Editing a Minibinder Against a Bacterial Polyketide Cyclase

The target is a bacterial polyketide cyclase: MSTPRHIGISIACSLERAYALLAPPEHFPLWASGLAGALRRAGDGWLADTPHGAMPVRFSPLNDYGVLDHWLSPPGQAEVYIPLRLLARDDGCELVLTLFRPPGVDDARFEADAAWMARDLAAAKAWLESQPAS

The starting binder has 87 residues and three helices: SEEDISEEDREFFRRELEKLSELIEDFLEEYRERGGKVSKEEFREFFEELEKIIVRIERRAEEAGDIKTLIELWREIGRVRVLQFYQ

Co-folded model of the target and the binder:
């Protein structure tokens, strides 16, 4: 069993403000590069338009615990779980993503995946800190 | 500040972002022409070439403190990010 990677970034805003800005599904495309295309409501769910087709996206319910977990269903692929959490700090919050190594993925590919996840966290930080009055 | 980015750095970012956009456009055009039938090896090769350009831009933009360029880079990556699942 491989060791997972816990990728974090410190954000200069309160957990409550960060959650309010990050949690709405409509806001995910503003910072999550994997959902940068159109995200639209479809019935009781959500679809992201991708070059490979419409991809169902499922979001964790609103909560008081800073949970931003979501699930991606790329056409023809297994569902991808994205565990994402906000942790409160005295002068801000920490955004943490846990990356598990998929079966058959070598070290180089896993490091590349981790780098992409770190880029998403950096985008979230940049977007949040560009908002008026934190 | 963004106003303090050197002209040499600005030209570098413009040129490399243009290369990145062209690589993405060429790949997506071929992807559409083939009806999405692209091999895992072709996906891997594309993402390997993409990463080389990304790292060049990131390294220099981070050294320059150029957040605007980093945001622009991340939005370009987003056009193809989901295709990583097909490698």
């Amino acid at each position: 069993m491989s060791t997972p990677r816990h990728i974090g970034i410190s954000i200069a805003c309160s957990l409550e403000r960060a959650y309010a800005l990050l949690a709405p599904p409509e806001h995910f495309p503003l910072w999550a590069s994997g959902l940068a295309g159109a995200l639209r409501r479809a019935g009781d769910g959500w679809l992201a338009d991708t070059p490979h087709g419409a991809m169902p996206v499922r979001f964790s319910p609103l909560n008081d615990y800073g949970v931003l977990d979501h699930w991606l269903s790329p056409p023809g692929q297994a569902e991808v779980y994205i565990p994402l959490r906000l942790l409160a700090r005295d002068d801000g919050c920490e955004l943490v993503l846990t990356l598990f190594r998929p079966p058959g993925v070598d070290d180089a590919r896993f490091e590349a995946d981790a780098a992409w996840m770190a880029r998403d966290l950096a985008a979230a930080k940049a977007w949040l800190e560009s908002q008026p009055a934190s | 500040s963004e106003e303090d980015i050197s002209e040499e750095d600005r030209e570098f970012f413009r040129r490399e972002l243009e290369k990145l956009s062209e690589l993405i456009e060429d790949f997506l055009e071929e992807y559409r022409e083939r009806g999405g039938k692209v091999s895992k090896e072709e996906f891997r090769e594309f993402f390997e070439e993409l990463e080389k350009i990304i790292v060049r831009i990131e390294r220099r933009a981070e050294e320059a403190g150029d957040i605007k360029t980093l945001i622009e880079l991340w939005r370009e990556i987003g056009r193809v990010r989901v295709l990583q699942f097909y490698q």

The site has two neighboring parts. On one side, a target helix presents Trp116, the charged Arg119 and Asp120, and a patch of alanines, all facing the binder's second and third helices. On the other, the target's Thr50, Pro51, His52 and Met55, together with residues around Pro74, meet the binder's first helix and the end of its third. Every structure here is computed, and every statement about binding is a prediction from a modelled interface, with nothing measured.

Problem. Binder Tyr31, in the first helix, lies against target Pro51 and His52 and hydrogen-bonds to the histidine. Binder Leu83, in the third helix, also touches Pro51. What does Y31R+L83R do?

Solution. It is predicted to impair binding severely, and the starting design stays. The binder cannot be placed reliably. Two positive charges may be poor company for a nonpolar proline ring, though neither edit is tested alone.

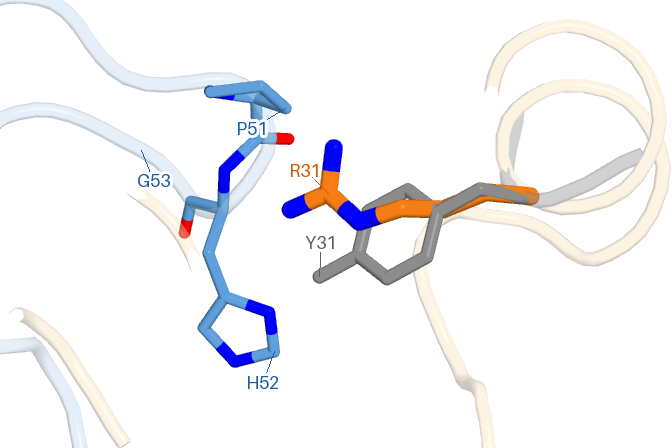
Y31R is overlaid on the earlier pose near target Pro51 and His52, with the old side chain gray, the new one orange and target residues blue. Each close-up shows one of several predicted models, with close polar atoms joined by dashes; the text follows the consensus of the predictions, so the two can differ.

Problem. Binder Val55, in the second helix, grazes target Arg119, and binder Ile67, in the third, just reaches target Ala126. How does V55E+I67F fare?

Solution. It ranks about the same and is not kept. Phe67 settles against target Ala126 and Trp127, while Glu55 finds no lasting partner. Contacts lost elsewhere, with target Pro51 and Trp116, may offset what the ring adds.

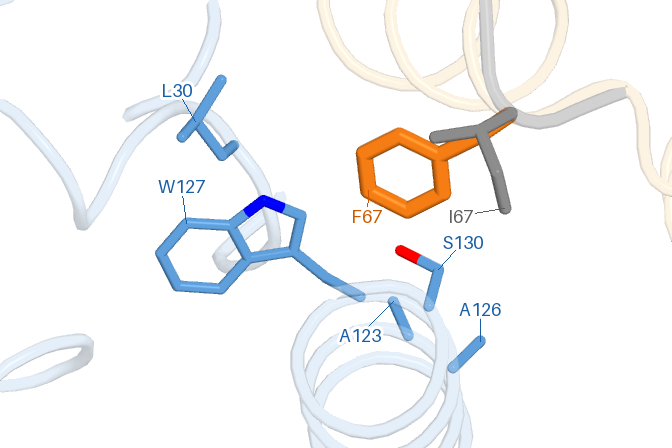
I67F is shown near target Ala126 and Trp127, with the old binder overlaid on the new pose.

Problem. Binder Leu28 and Leu83 both rest on target Pro51, from the first and third helices. What follows from L28F+L83H?

Solution. The predicted effect is strongly negative, so both leucines stay. There is no dependable model of the complex to inspect. A bulkier phenylalanine or a more polar histidine could spoil the fit around the proline.

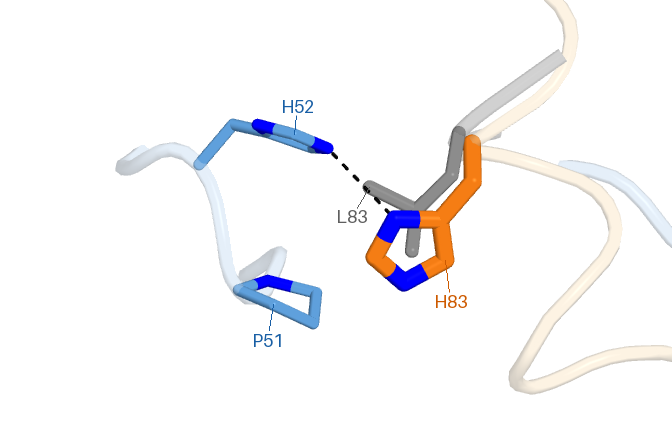
L83H appears beside target Pro51 and His52.

Problem. In the binder's third helix, Arg75 has no regular partner, while Tyr86 touches target His52, Pro74, Pro75 and Gln77 and hydrogen-bonds to the Pro75 backbone. What should we expect of R75V+Y86N?

Solution. The design ranks far worse and is dropped. Its placement is uncertain, but asparagine is probably too small and polar to cover the surface that tyrosine does. R75V may share the blame.

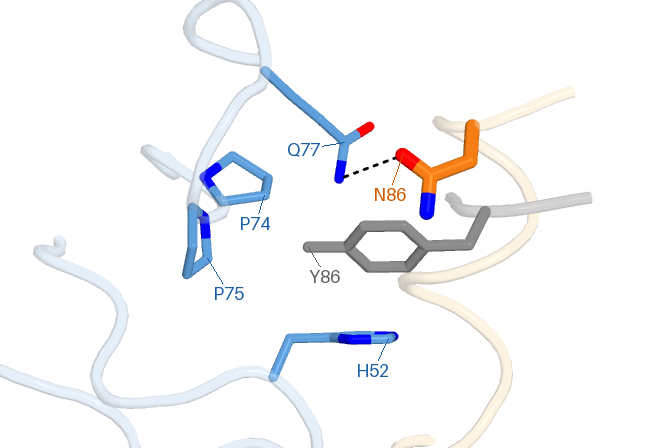
Y86N is drawn with target His52, Pro74, Pro75 and Gln77.

Problem. Binder Arg81, in the third helix, forms a salt bridge with target Asp120, hydrogen-bonds to Ser33 and lies along Gly34 and Trp116. Its neighbor Val82 touches target Thr50 and Met55. What happens with R81Y+V82L?

Solution. The modelled interaction gets much weaker, and the pair is discarded. Tyr81 touches target Gly34, Trp116 and Met117, and Leu82 adds Gly34, but the salt bridge and the Ser33 bond disappear. Leaving Asp120 without a positive partner is a likely cost, although other contacts shift too.

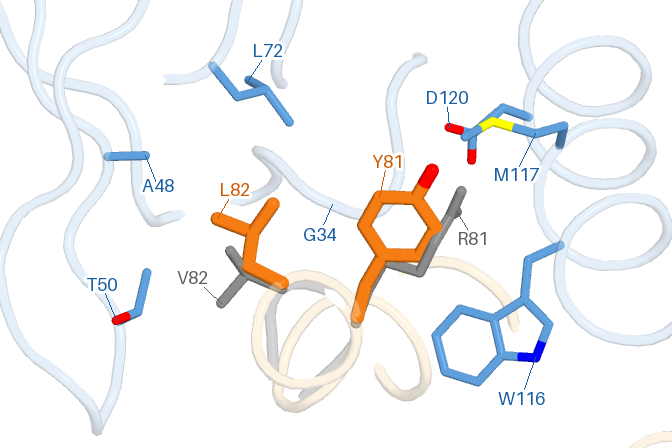
R81Y+V82L is shown among target Gly34, Thr50, Trp116, Met117 and Asp120.

Problem. From the binder's second helix, Glu51 and Glu58 each form a salt bridge with target Arg119. Where does E51D+E58Y rank?

Solution. It comes out roughly level, and the starting design remains. Asp51 preserves its bridge, while Tyr58 only brushes target Ala122 and Ala123. One acid may be enough for Arg119, though new contacts from the binder's third helix could mask a loss.

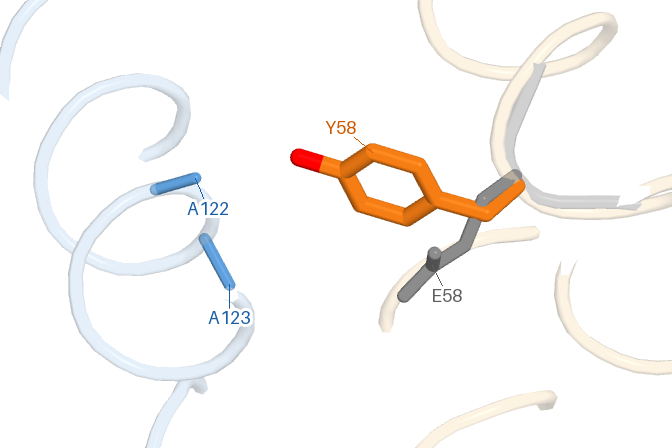
E58Y is shown near target Ala122 and Ala123, with the old binder overlaid on the new pose.

Problem. Binder Lys37 sits in a loop with no stable target contact, and binder Ile77, in the third helix, leans on target Trp116. What comes of K37Q+I77M?

Solution. The pair is predicted to improve binding, and both edits are carried forward. Met77 still meets Trp116, and Gln37 remains unengaged, so the contacts alone do not explain the gain. Flexible, unbranched methionine may fit the indole ring better, and it generally suits a helix better than isoleucine.

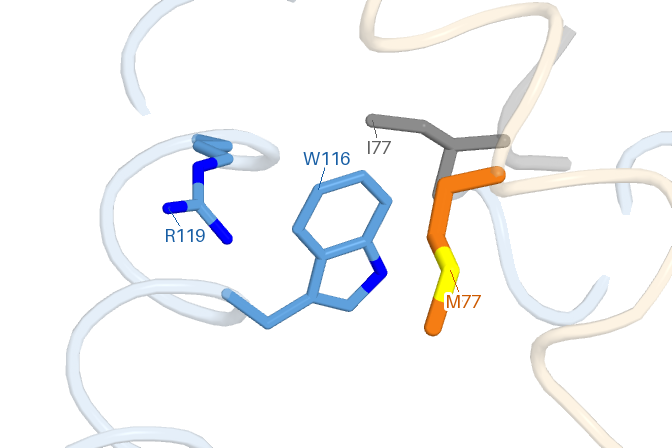
I77M appears with target Trp116 and Arg119.

Problem. In the best design so far, binder Glu51 still pairs with target Arg119. What does E51K do?

Solution. It is computed to be unfavorable, so glutamate stays. Lys51 has no lasting contact, and binder Ile54 slips off target Trp116. The likely cause is the charge reversal, which replaces an attraction to Arg119 with a possible repulsion.

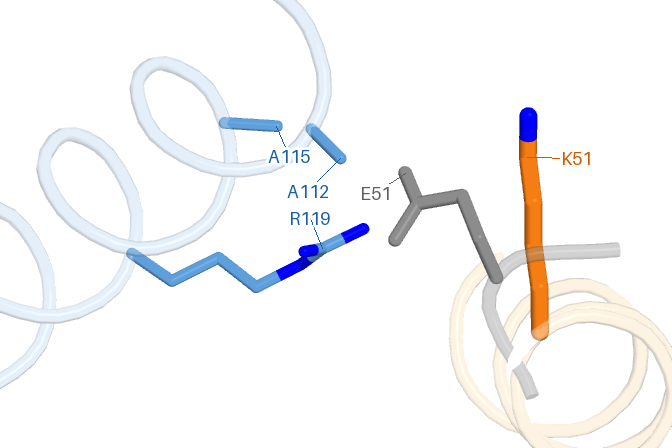
E51K is drawn near target Ala112, Ala115 and Arg119.

Problem. Binder Arg81 holds its salt bridge with target Asp120 and its contacts with Ser33, Gly34 and Trp116. How does R81P fare?

Solution. It ranks far worse and is rejected, with no trustworthy bound arrangement. Proline offers no charge and lacks the backbone hydrogen that a helix uses, so it plausibly both removes the bridge and distorts the third helix.

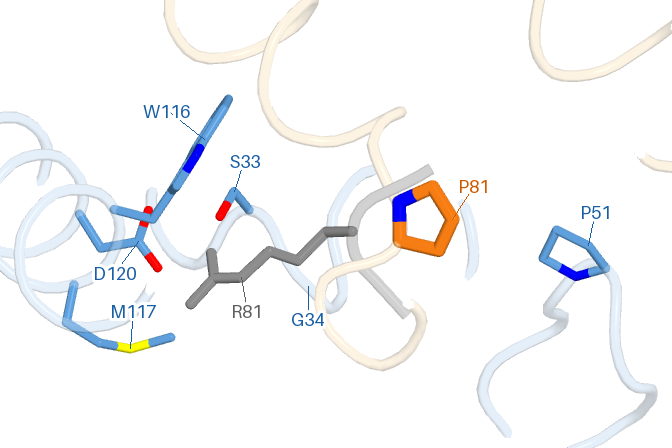
R81P is shown with target Ser33, Gly34, Trp116 and Asp120.

Problem. Binder Tyr31 now rests against target His52 and hydrogen-bonds to it. What is the effect of Y31V?

Solution. The modelled interaction gets much stronger, and this becomes the best design so far. Val31 only skims His52, while binder Phe47 gains contact with target Trp116. Perhaps the smaller side chain lets the whole binder seat better. A hydrogen bond in a model does not prove that a residue earns its place.

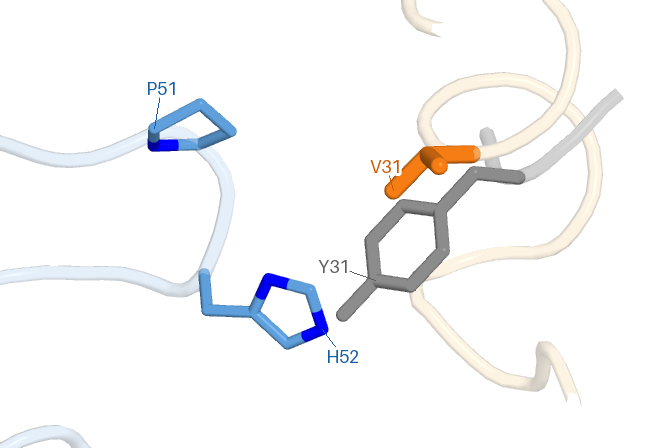
Y31V appears beside target Pro51 and His52.

Problem. Binder Val55 makes only glancing contact with target Arg119, as does binder Arg79, in the third helix, with target Pro51. What about V55F+R79Q?

Solution. The predicted effect is sharply negative, and neither edit is kept. Phe55 finds no consistent partner and Gln79 stays marginal, but binder Glu51 loses its bridge to Arg119. The large ring, one helical turn from Glu51, may disturb that pairing, though R79Q cannot be cleared.

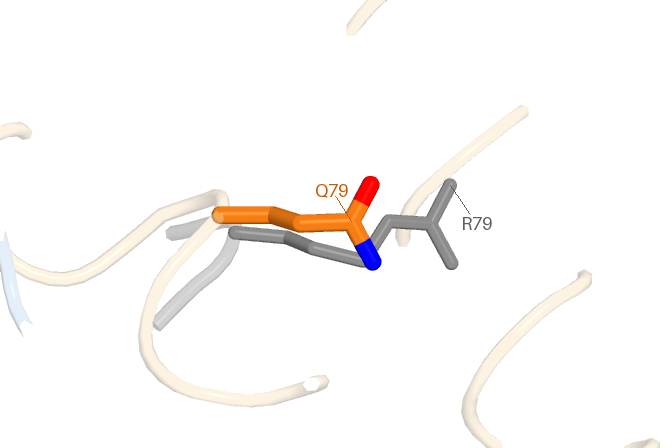
R79Q is shown with no target residue near enough to draw.

Problem. Binder Glu58 bridges to target Arg119. Binder Tyr86 lies among target His52, Pro74, Pro75 and Gln77, bonded to the Pro75 backbone. What does E58I+Y86F bring?

Solution. It is computed to be highly unfavorable and is set aside. No reliable pose emerges. Losing the carboxylate and the hydroxyl together may strip away too much polar anchoring, but their separate costs are unknown.

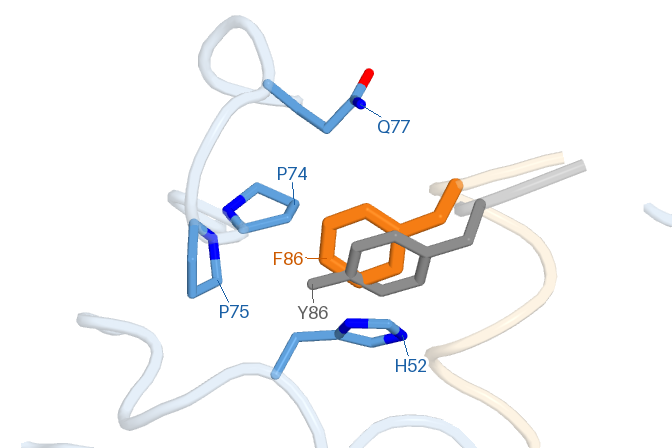
Y86F is drawn among target His52, Pro74, Pro75 and Gln77.

Problem. Near the end of the third helix, binder Val82 now touches target Leu35 and Thr50, and binder Gln84 touches target Trp116. How does V82L+Q84R compare?

Solution. It ranks better, and both edits are carried forward. Leu82 reaches target Gly34, Thr50 and Met55. Arg84 keeps the Trp116 contact, forms a salt bridge with target Asp113 and makes a backbone hydrogen bond with target Arg109. The new bridge and fuller packing probably outweigh the nearby positive charge of Arg109 and the loss of binder Tyr86's hydrogen bond. The credit belongs to the pair.

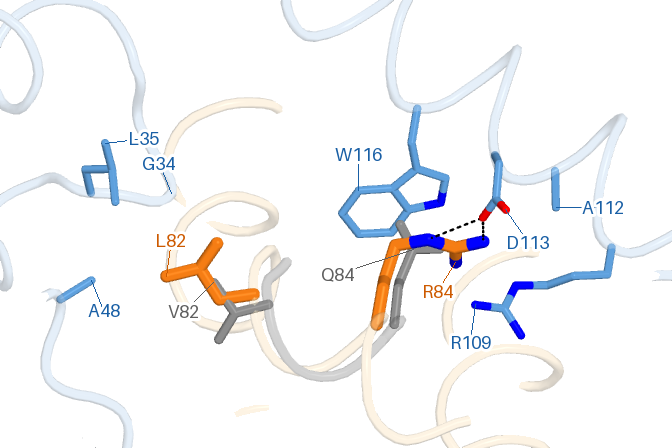
V82L+Q84R is shown with target Gly34, Leu35, Arg109, Asp113 and Trp116.

Problem. Binder Phe47, in the second helix, presses on target Trp116, which binder Val80, in the third, hardly reaches. What follows from F47L+V80I?

Solution. The edits are predicted to impair binding greatly and are dropped. Both new side chains touch Trp116, yet binder Val31 and Phe43 lose their hold on the target loop carrying His52. Reshaping the cluster around the tryptophan may tilt the binder away from that loop.

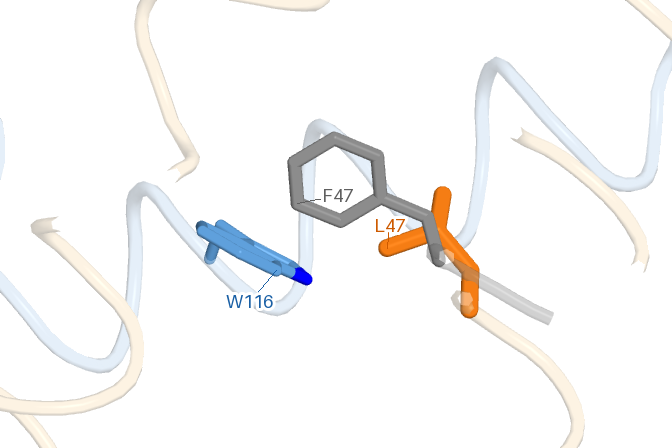
F47L appears next to target Trp116.

Problem. Binder Gly36, in a loop, lies at the fringe of target His52, and binder Ile71, in the third helix, sits on target Ala126. What does G36H+I71F change?

Solution. Predicted binding is essentially unchanged, and the best design so far stands. His36 remains peripheral, while Phe71 covers target Ala126 and Trp127. As with binder Phe67 earlier, extra aromatic contact at this edge seems to buy little.

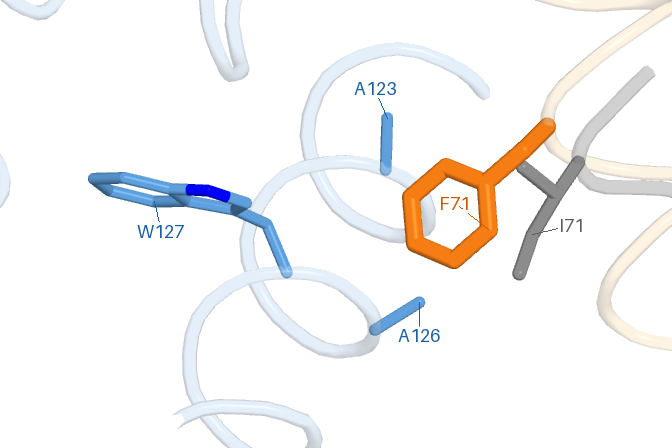
I71F is drawn with target Ala123, Ala126 and Trp127.

Problem. Binder Arg81 pairs with target Asp120 and touches Gly34 and Trp116, while binder Leu82 meets target Gly34, Thr50 and Met55. Where does R81K+L82V land?

Solution. It ranks about level and is not adopted. Lys81 retains the salt bridge and the Trp116 contact, Val82 retains Thr50 and Met55, and binder Tyr86 regains its hydrogen bond. Set beside the tyrosine and proline designs, this suggests that positive charge is what matters most at position 81.

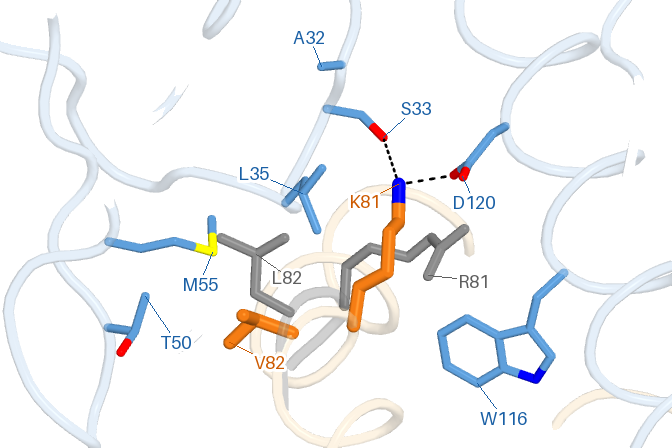
R81K+L82V is shown near target Thr50, Met55, Trp116 and Asp120.

Problem. Binder Leu50, in the second helix, rests on target Trp116. Its neighbor Glu51 now hydrogen-bonds to that tryptophan as well as bridging to target Arg119. What happens with L50V+E51Y?

Solution. The modelled interaction gets far weaker, and the edits are discarded. Both new residues make only faint contact, and binder Arg81 also leaves Trp116. A shorter side chain and a missing acid probably loosen the center of the interface, in unknown proportions.

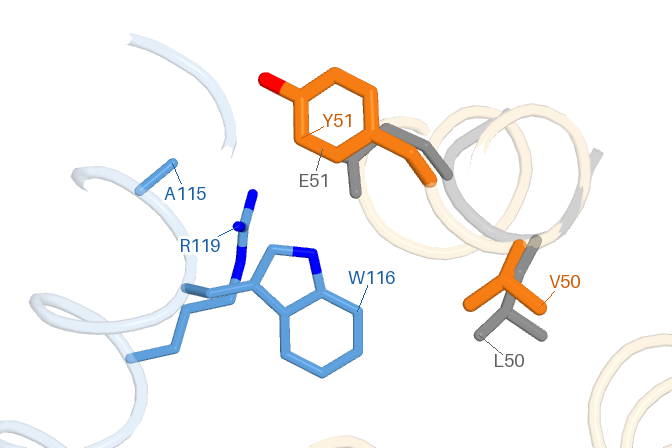
L50V+E51Y appears with target Ala115, Trp116 and Arg119.

The best design overall carries Y31V+K37Q+I77M+V82L+Q84R, ranks far better than the start and has a confidently predicted interface: SEEDISEEDREFFRRELEKLSELIEDFLEEVRERGGQVSKEEFREFFEELEKIIVRIERRAEEAGDIKTLIELWREMGRVRLLRFYQ

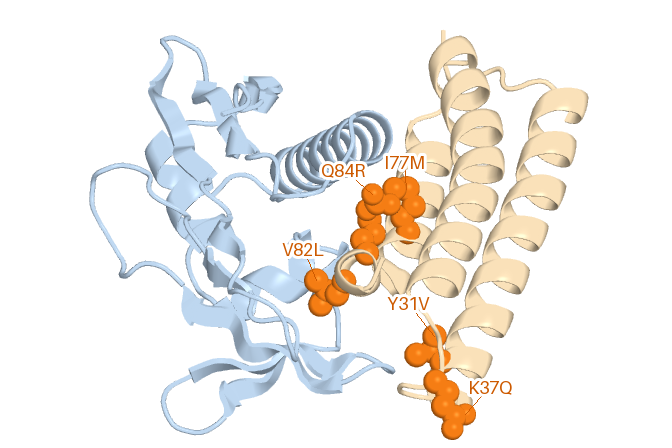
The final complex shows the target in pale blue and the binder in pale orange, with side chains that differ from the start as orange spheres.

What, then, does this target want? The predictions favor a fitted nonpolar cluster around target Trp116, built from binder Phe47, Leu50, Ile54 and Met77. Around it they favor complementary charges: an acid at binder position 51 for target Arg119, arginine or lysine at 81 for target Asp120, and arginine at 84 for target Asp113, the last seen only as part of a paired gain.

Across the site, they favor compact valine over tyrosine at binder position 31, with binder Leu28 and Leu83 retained near target Pro51, and they accept leucine or valine at 82. Binder Phe85 and Tyr86 supply aromatic cover around target Pro74 and Pro75, and binder Trp74 covers the alanine patch, although Phe85 and Trp74 are never varied.

The predictions disfavor reversing the charge at binder position 51 or putting proline at 81. Paired edits also warn against charged or polar residues at 83, bulk at 55, smaller side chains at 47 and 50, and replacing Tyr86. Added rings near target Trp127 come with more contact but no clear predicted benefit.